# Substitutions in a minibinder against a Bacillus CDI immunity protein domain-containing protein

Target sequence: MNRILESQQIKESHFPITAFFNVLADSEFLEVIENLSKEVGTAINDVGCTFPCELEPDEESFEGIEFGVIDEEVIVDYPTFYYYLRIACDSYISDFPQYKEKIESLLKVIAQKYNIEEV

Starting minibinder: MELTEREVERIARGVQRQVPRIEALPGLVAYEIFRAGDRIVVTAFMRRGDTIVPKIYSMKIPLLPSGEVDEEFLDKMFRRIVRYARR

In silico complex, binder last:
């Protein structure tokens, strides 16, 4: 079952983000979220994400987070990233409620890092 | 997609300039680069513990409308492949 539904995708160009969260195995999910809180990207074959700090020094810099699928990508701002992250995390918590407190703690770290208001 | 012999040569040379990035990958066992229809496919066979895992990447044919090789696109794609394959 997908963590992020098609109806939750804001626009078609965001497919690399939804694909990223939907292809993660349950056994890898927590580790990946923790890595994201440290601005460490992940990849599953040609689906992945890259933070600006992971670029080589001679690469053209960008602001935000890059999600790629095959030879396509999208760069999103941090509030948009957090929107999809929250949906994916809430879906995971529904299946694994024992990890709710840990995931909420990581979400708080990420929200604070990017100055995103939590409800 | 039909490619002229000249275009094939240009693509091959552009790809060859990028091969050193793949060859420098830590844990690389082998690699393949070939054309499949209207795409170029790069497979990196990566050692993960006791196993060898194929990591497969594809891209559009790297030609500009002029027929010249899109070197910027190739550079971007090969950097992405290396970044992803390390993970």
């Amino acid at each position: 079952m997908n963590r992020i539904l098609e109806s939750q995708q804001i626009k078609e160009s965001h497919f690399p983000i939804t694909a990223f969260f939907n292809v993660l195995a349950d056994s890898e999910f927590l580790e990946v979220i923790e890595n994201l809180s440290k601005e460490v990207g992940t990849a599953i074959n040609d689906v992945g994400c890259t933070f600006p700090c992971e670029l080589e020094p001679d690469e053209e810099s960008f602001e935000g987070i890059e999600f790629g699928v095959i030879d396509e990508e999208v760069i999103v701002d941090y509030p948009t990233f957090y929107y999809y992250l929250r949906i994916a995390c809430d879906s995971y918590i529904s299946d694994f409620p024992q990890y709710k407190e840990k995931i909420e703690s990581l979400l708080k770290v990420i929200a604070q890092k990017y100055n995103i208001e939590e409800v | 997609m039909e490619l002229t012999e000249r275009e094939v040569e240009r693509i091959a040379r552009g790809v060859q300039r990028q091969v050193p990035r793949i060859e420098a990958l830590p844990g690389l066992v082998a690699y393949e680069i070939f054309r499949a229809g209207d795409r170029i496919v790069v497979t990196a066979f990566m050692r993960r513990g006791d196993t060898i895992v194929p990591k497969i990447y594809s891209m559009k044919i790297p030609l500009l409308p002029s027929g010249e090789v899109d070197e910027e696109f190739l550079d971007k794609m090969f950097r992405r492949i290396v970044r992803y394959a390390r993970r």

All structures and outcomes here were predicted by computer, and none was measured in an experiment.

## Trial 1: Y57T/R83K

Y57T/R83K made the modelled interaction much weaker than that of the starting design, the current lead. Y57, on strand 3, had rested against target N45 and D46, while R83, on helix 2, touched target T50 and formed a salt bridge with E59. The variant could not be placed reliably, perhaps because threonine covers less surface and lysine has less reach.

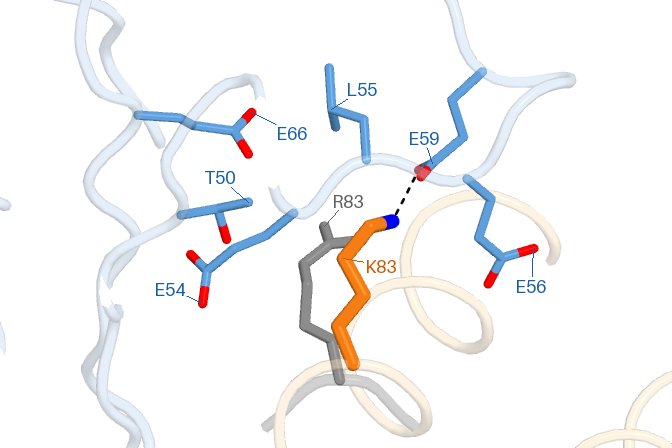
R83K near target T50 and E59, with the old side chain gray, the new one orange and target residues blue. Each close-up shows one of several predicted models, with close polar atoms joined by dashes; the text counts only contacts that most of the models share.

## Trial 2: R21L/Y84F

With R21L/Y84F, predicted binding fell sharply. Leucine could not keep the salt bridge from R21, on helix 1, to target E56. Phenylalanine lacks the hydroxyl with which Y84, on helix 2, could hydrogen-bond to the target's G48 backbone. No dependable binding geometry emerged.

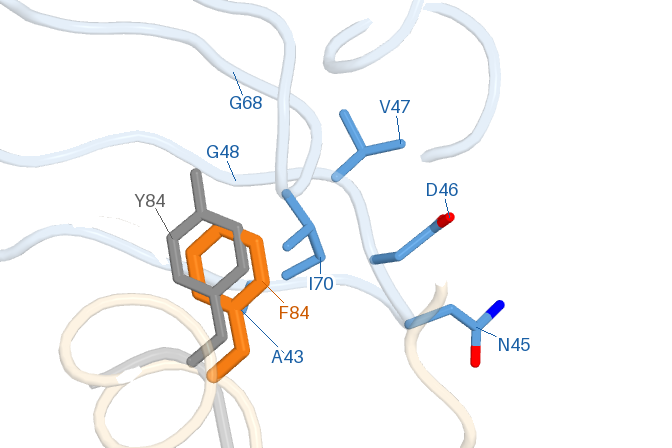
Y84F beside target A43, D46, V47 and G48.

## Trial 3: S58T/K76Q

S58T/K76Q greatly weakened the modelled interaction. S58, on strand 3, had only grazed target I70 and D71, but K76, on helix 2, had paired with target E73. Losing that charge may have mattered, although the complex was too uncertain to show it.

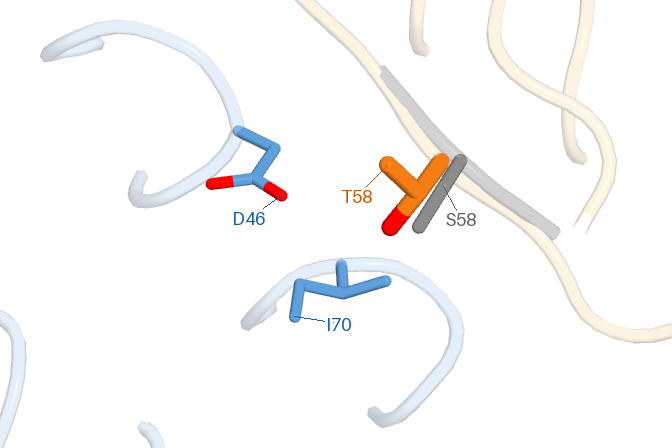
S58T near target D46 and I70.

## Trial 4: F73V/Y84R

The computed interaction was far weaker after F73V/Y84R, and the binder's placement was unclear. Two aromatic rings disappeared from helix 2: F73 had leaned on target D71, and Y84 had covered target A43 and D46 through G48. Flexible arginine is probably a poor replacement for a ring lying over small residues.

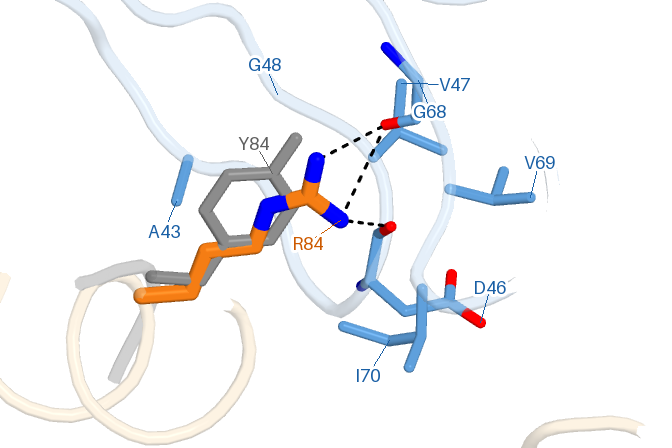
Y84R beside target A43, D46, V47 and G48.

## Trial 5: Y57L/F73N

Y57L/F73N weakened the modelled interaction. Leucine still met target N45 and D46, but the small, polar N73 found no lasting partner, and binder M77 also lost touch with target D71. New contacts from binder R21 to target E56 and from binder S58 to target D46 apparently did not compensate.

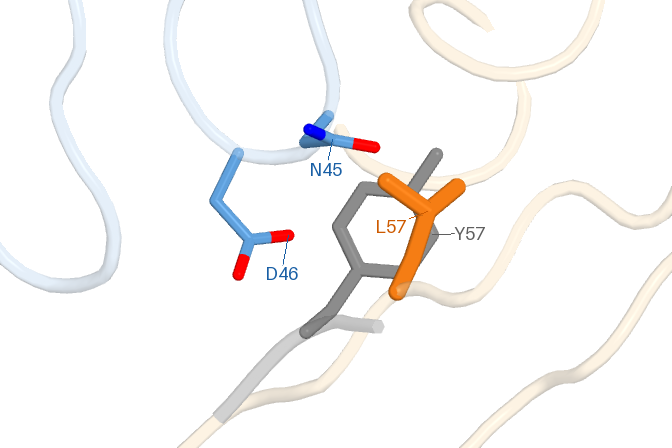
Y57L against target N45 and D46.

## Trial 6: S58V/R83F

Predicted binding dropped steeply with S58V/R83F. Valine removed a hydroxyl at the edge of the interface, and phenylalanine removed the charge that had paired with target E59. A hydrophobic ring seems ill suited to that acidic patch, but no trustworthy complex was available to examine.

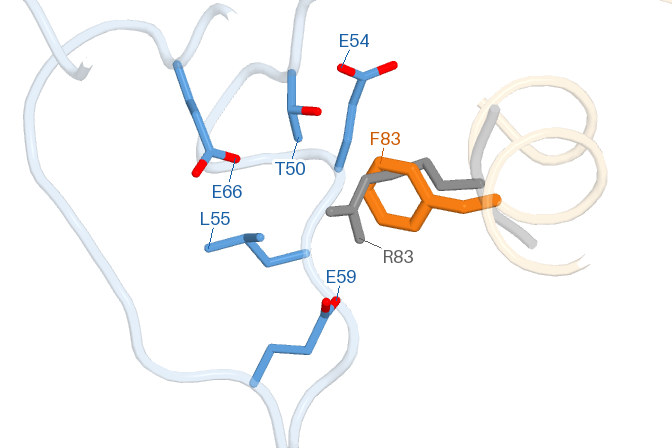
R83F near target T50 and E59.

## Trial 7: Y57V/R80D

Y57V/R80D gave a much weaker modelled interaction, with no well-defined arrangement. R80, on helix 2, had hydrogen-bonded to the target backbone at I70 and E72 and formed a salt bridge with E73. Aspartate would be expected to repel this acidic stretch, while valine offered less surface than Y57 to target N45 and D46.

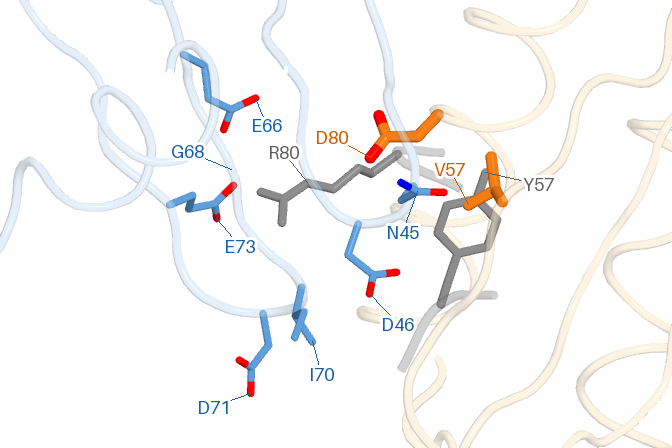
R80D and Y57V with target N45, D46, I70 and E73.

## Trial 8: S58T/R87Q

S58T/R87Q strengthened the modelled interaction and became the current lead. T58 brushed target D46 as well as I70 and D71, and glutamine kept the C-terminal contact with target T42. R87 had formed no salt bridge, so its charge may have been dispensable, but these small differences do not explain the gain. Since S58T was tolerated here, K76Q looks the likelier cause of the loss in trial 3.

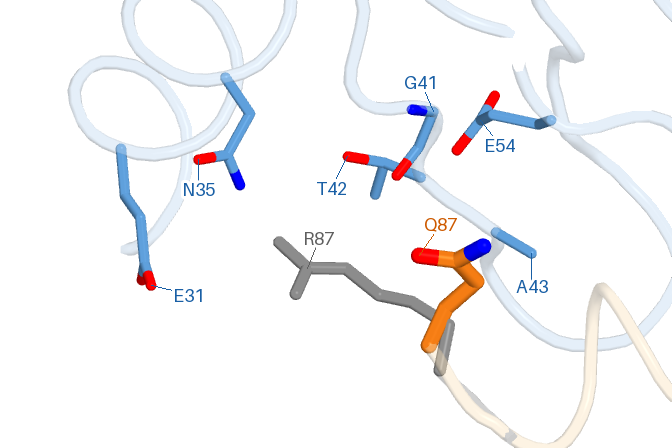
R87Q near target G41, T42 and A43.

## Trial 9: K60A/Y84F

Against the new lead, K60A/Y84F left the modelled interaction far weaker. Loop residue 60 kept its backbone hydrogen bond to target D71, though it lost a positive charge. F84 still covered target A43, D46 and G48 but no longer hydrogen-bonded to G48, which suggests that the tyrosine hydroxyl matters. Binder T58 gained a hydrogen bond to target D46, seemingly too little to offset this.

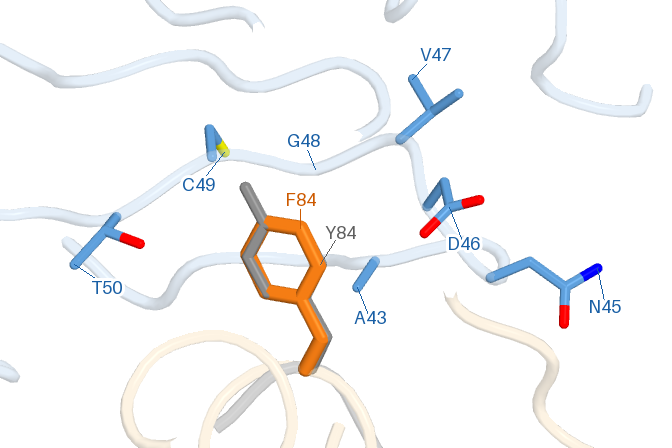
Y84F over target A43, D46 and G48.

## Trial 10: T58F/R83S

T58F/R83S cut predicted binding severely, and the binder could not be positioned with confidence. Serine is neutral and too short to reproduce the contacts of R83 with target T50 and E59. The bulky ring at position 58 may also have crowded target D46 and I70.

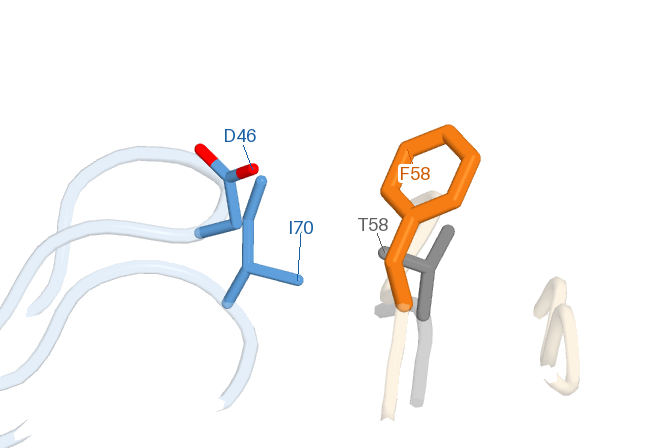
T58F near target D46 and I70.

## Trial 11: F73N/Q87L

The modelled interaction became much weaker with F73N/Q87L. N73 again failed to engage, while L87 touched target T42 and A43. Binder Y57, M59 and M77 gained contact with target I70, but polar links broke: binder R39 to target D71, binder I56 to target N45, and binder R80 to the target's E72 backbone. Extra nonpolar contact appears to have been a poor exchange.

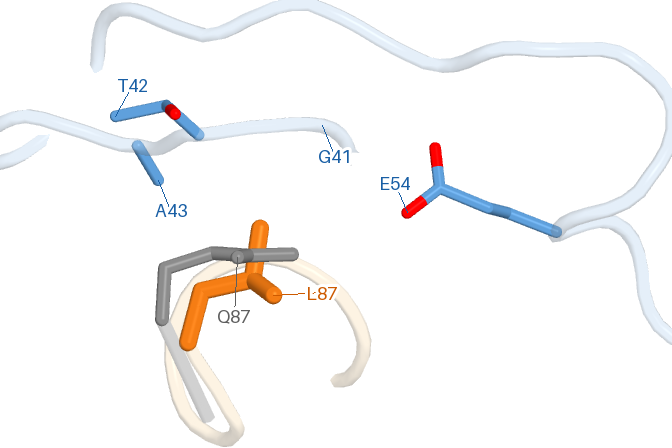
Q87L beside target T42 and A43.

## Trial 12: I56H/K60Y

I56H/K60Y brought a large fall in computed binding strength. On strand 3, H56 kept the backbone hydrogen bond to target N45 and added one to D46. Y60 lay against target D71 without the former backbone hydrogen bond, and binder R39 lost its salt bridge there. Poorer anchoring of D71 may have outweighed the gains, which included a hydrogen bond from binder T58 to target D46.

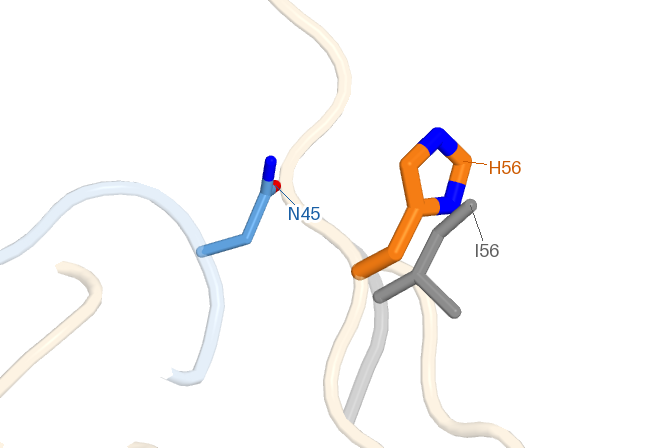
I56H next to target N45.

## Trial 13: I56E/K76R

After I56E/K76R, the modelled interaction was far weaker. R76 preserved the salt bridge to target E73, but the new glutamate lost the backbone hydrogen bond to target N45, possibly repelled by neighbouring D46. Binder R80 also gave up its bond to the target's E72 backbone and paired with E66.

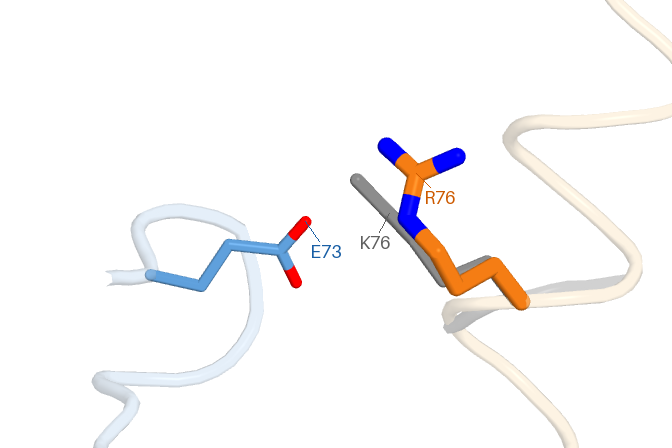
K76R facing target E73.

## Trial 14: T58S/M77K

T58S/M77K made the modelled interaction stronger, and the variant took over as the current lead. On helix 2, M77 had simply rested against target D71, whereas K77 formed a salt bridge with target D46 and a hydrogen bond to the I70 backbone. The restored S58 bonded to target D46 through its backbone, and binder R80 gained a salt bridge there too, although binder F73 left target D71. Surrounding D46 with complementary partners plausibly explains the gain, though neither substitution was tried alone on this lead.

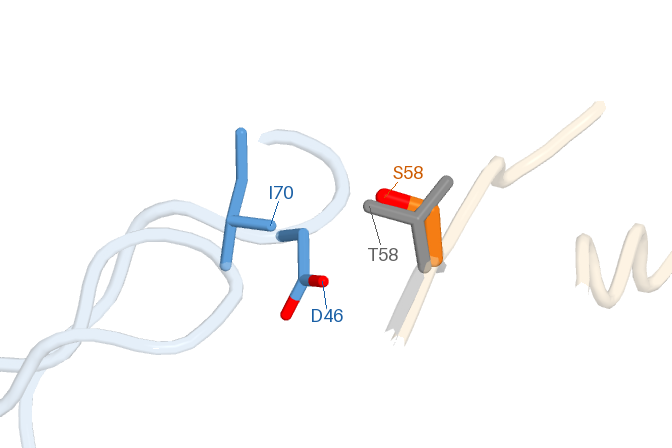
T58S near target D46 and I70.

## Trial 15: R83K/Y84Q

R83K/Y84Q sharply weakened the modelled interaction and left the complex unresolved. Lysine kept the charge facing target E59 but lacked arginine's broad guanidinium group. Glutamine can form hydrogen bonds but has no ring to lay across target A43 and D46 through G48.

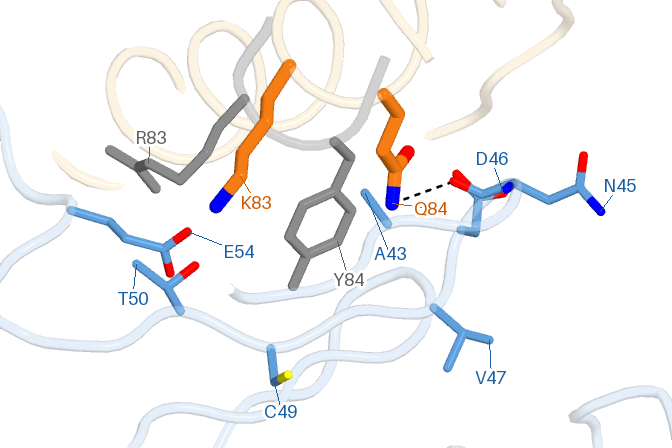
Y84Q and R83K with target A43, D46, V47 and T50.

## Trial 16: S58T/M59N

Predicted binding was much weaker with S58T/M59N, and the binder shifted on the target. T58 hydrogen-bonded to target D46 and the N45 backbone, while its strand neighbour N59 skimmed target I70 instead of D71. Binder Y57 slid from target N45 toward A43, and binder R39 lost its salt bridge to target D71. Threonine had been tolerated earlier, so M59N or the combination may have displaced the strand.

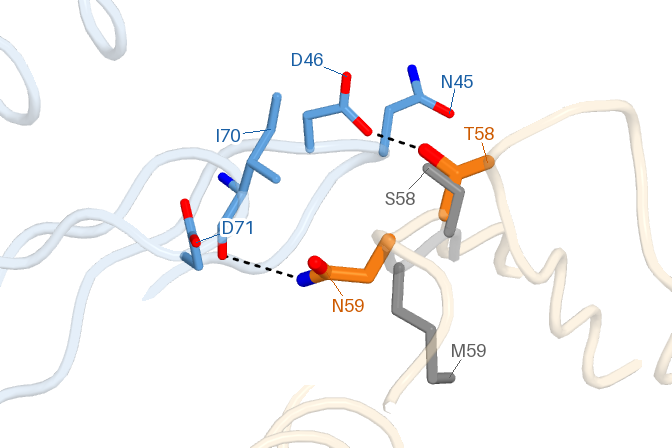
S58T and M59N near target N45, D46, I70 and D71, with the old binder laid onto the new pose.

## Trial 17: I56P/R79A

I56P/R79A made the modelled interaction far weaker, with no credible placement. I56 had made backbone hydrogen bonds to target N45 and D46, and proline, lacking an amide hydrogen, tends to disrupt such pairing. Alanine removed the salt bridges from R79, on helix 2, to target E56 and D58.

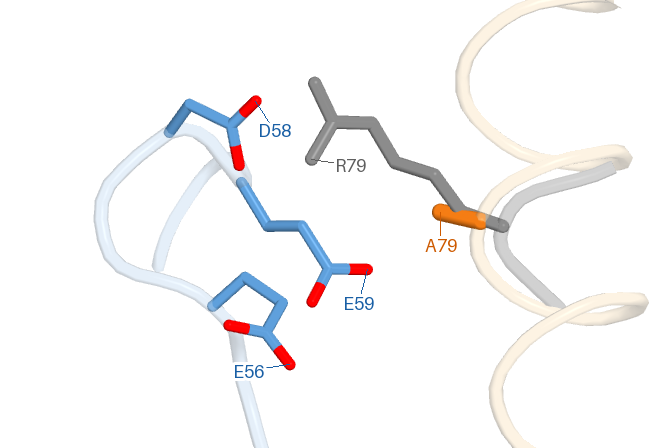
R79A near target E56, D58 and E59.

## The final design

The lead from trial 14 was best overall, with a confidently modelled interface and much stronger predicted binding than the start. Because position 58 returned to serine, it differed only by M77K and R87Q.

Final sequence: MELTEREVERIARGVQRQVPRIEALPGLVAYEIFRAGDRIVVTAFMRRGDTIVPKIYSMKIPLLPSGEVDEEFLDKKFRRIVRYARQ

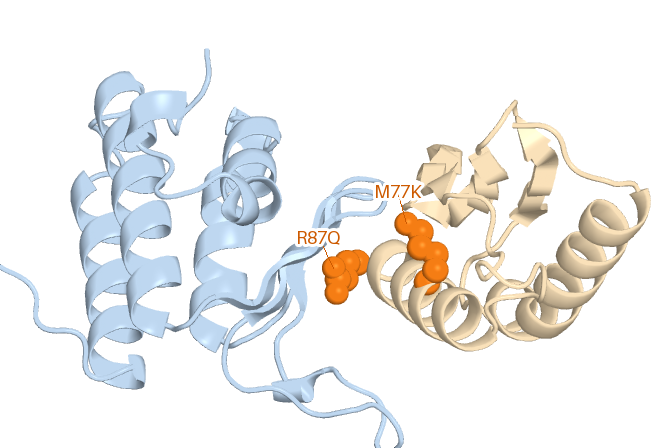
The final complex, with the target pale blue, the binder pale orange and the side chains that differ from the start as orange spheres.

## What this target wants

The predictions favor positive side chains facing the target's acidic surface. Binder K77 and R80 met target D46, K76 and R80 met E73, R39 met D71, R79 met E56 and D58, and R83 met E59. They also favor tyrosine at binder position 84, whose ring and hydroxyl suited the target stretch around G48, and neutral glutamine at 87, which bonded to the target's T42 and A43 backbone in the final model.

Along strand 3 and the following loop, the models favor a backbone free to hydrogen-bond with target N45, D46 and D71, with Y57 for surface contact and a small serine or threonine at 58. They argue against acidic residues at binder positions 56 and 80, proline or added bulk in the strand, and replacing F73, R83 or Y84. Substitutions always came in pairs, so these preferences for individual positions remain inferences.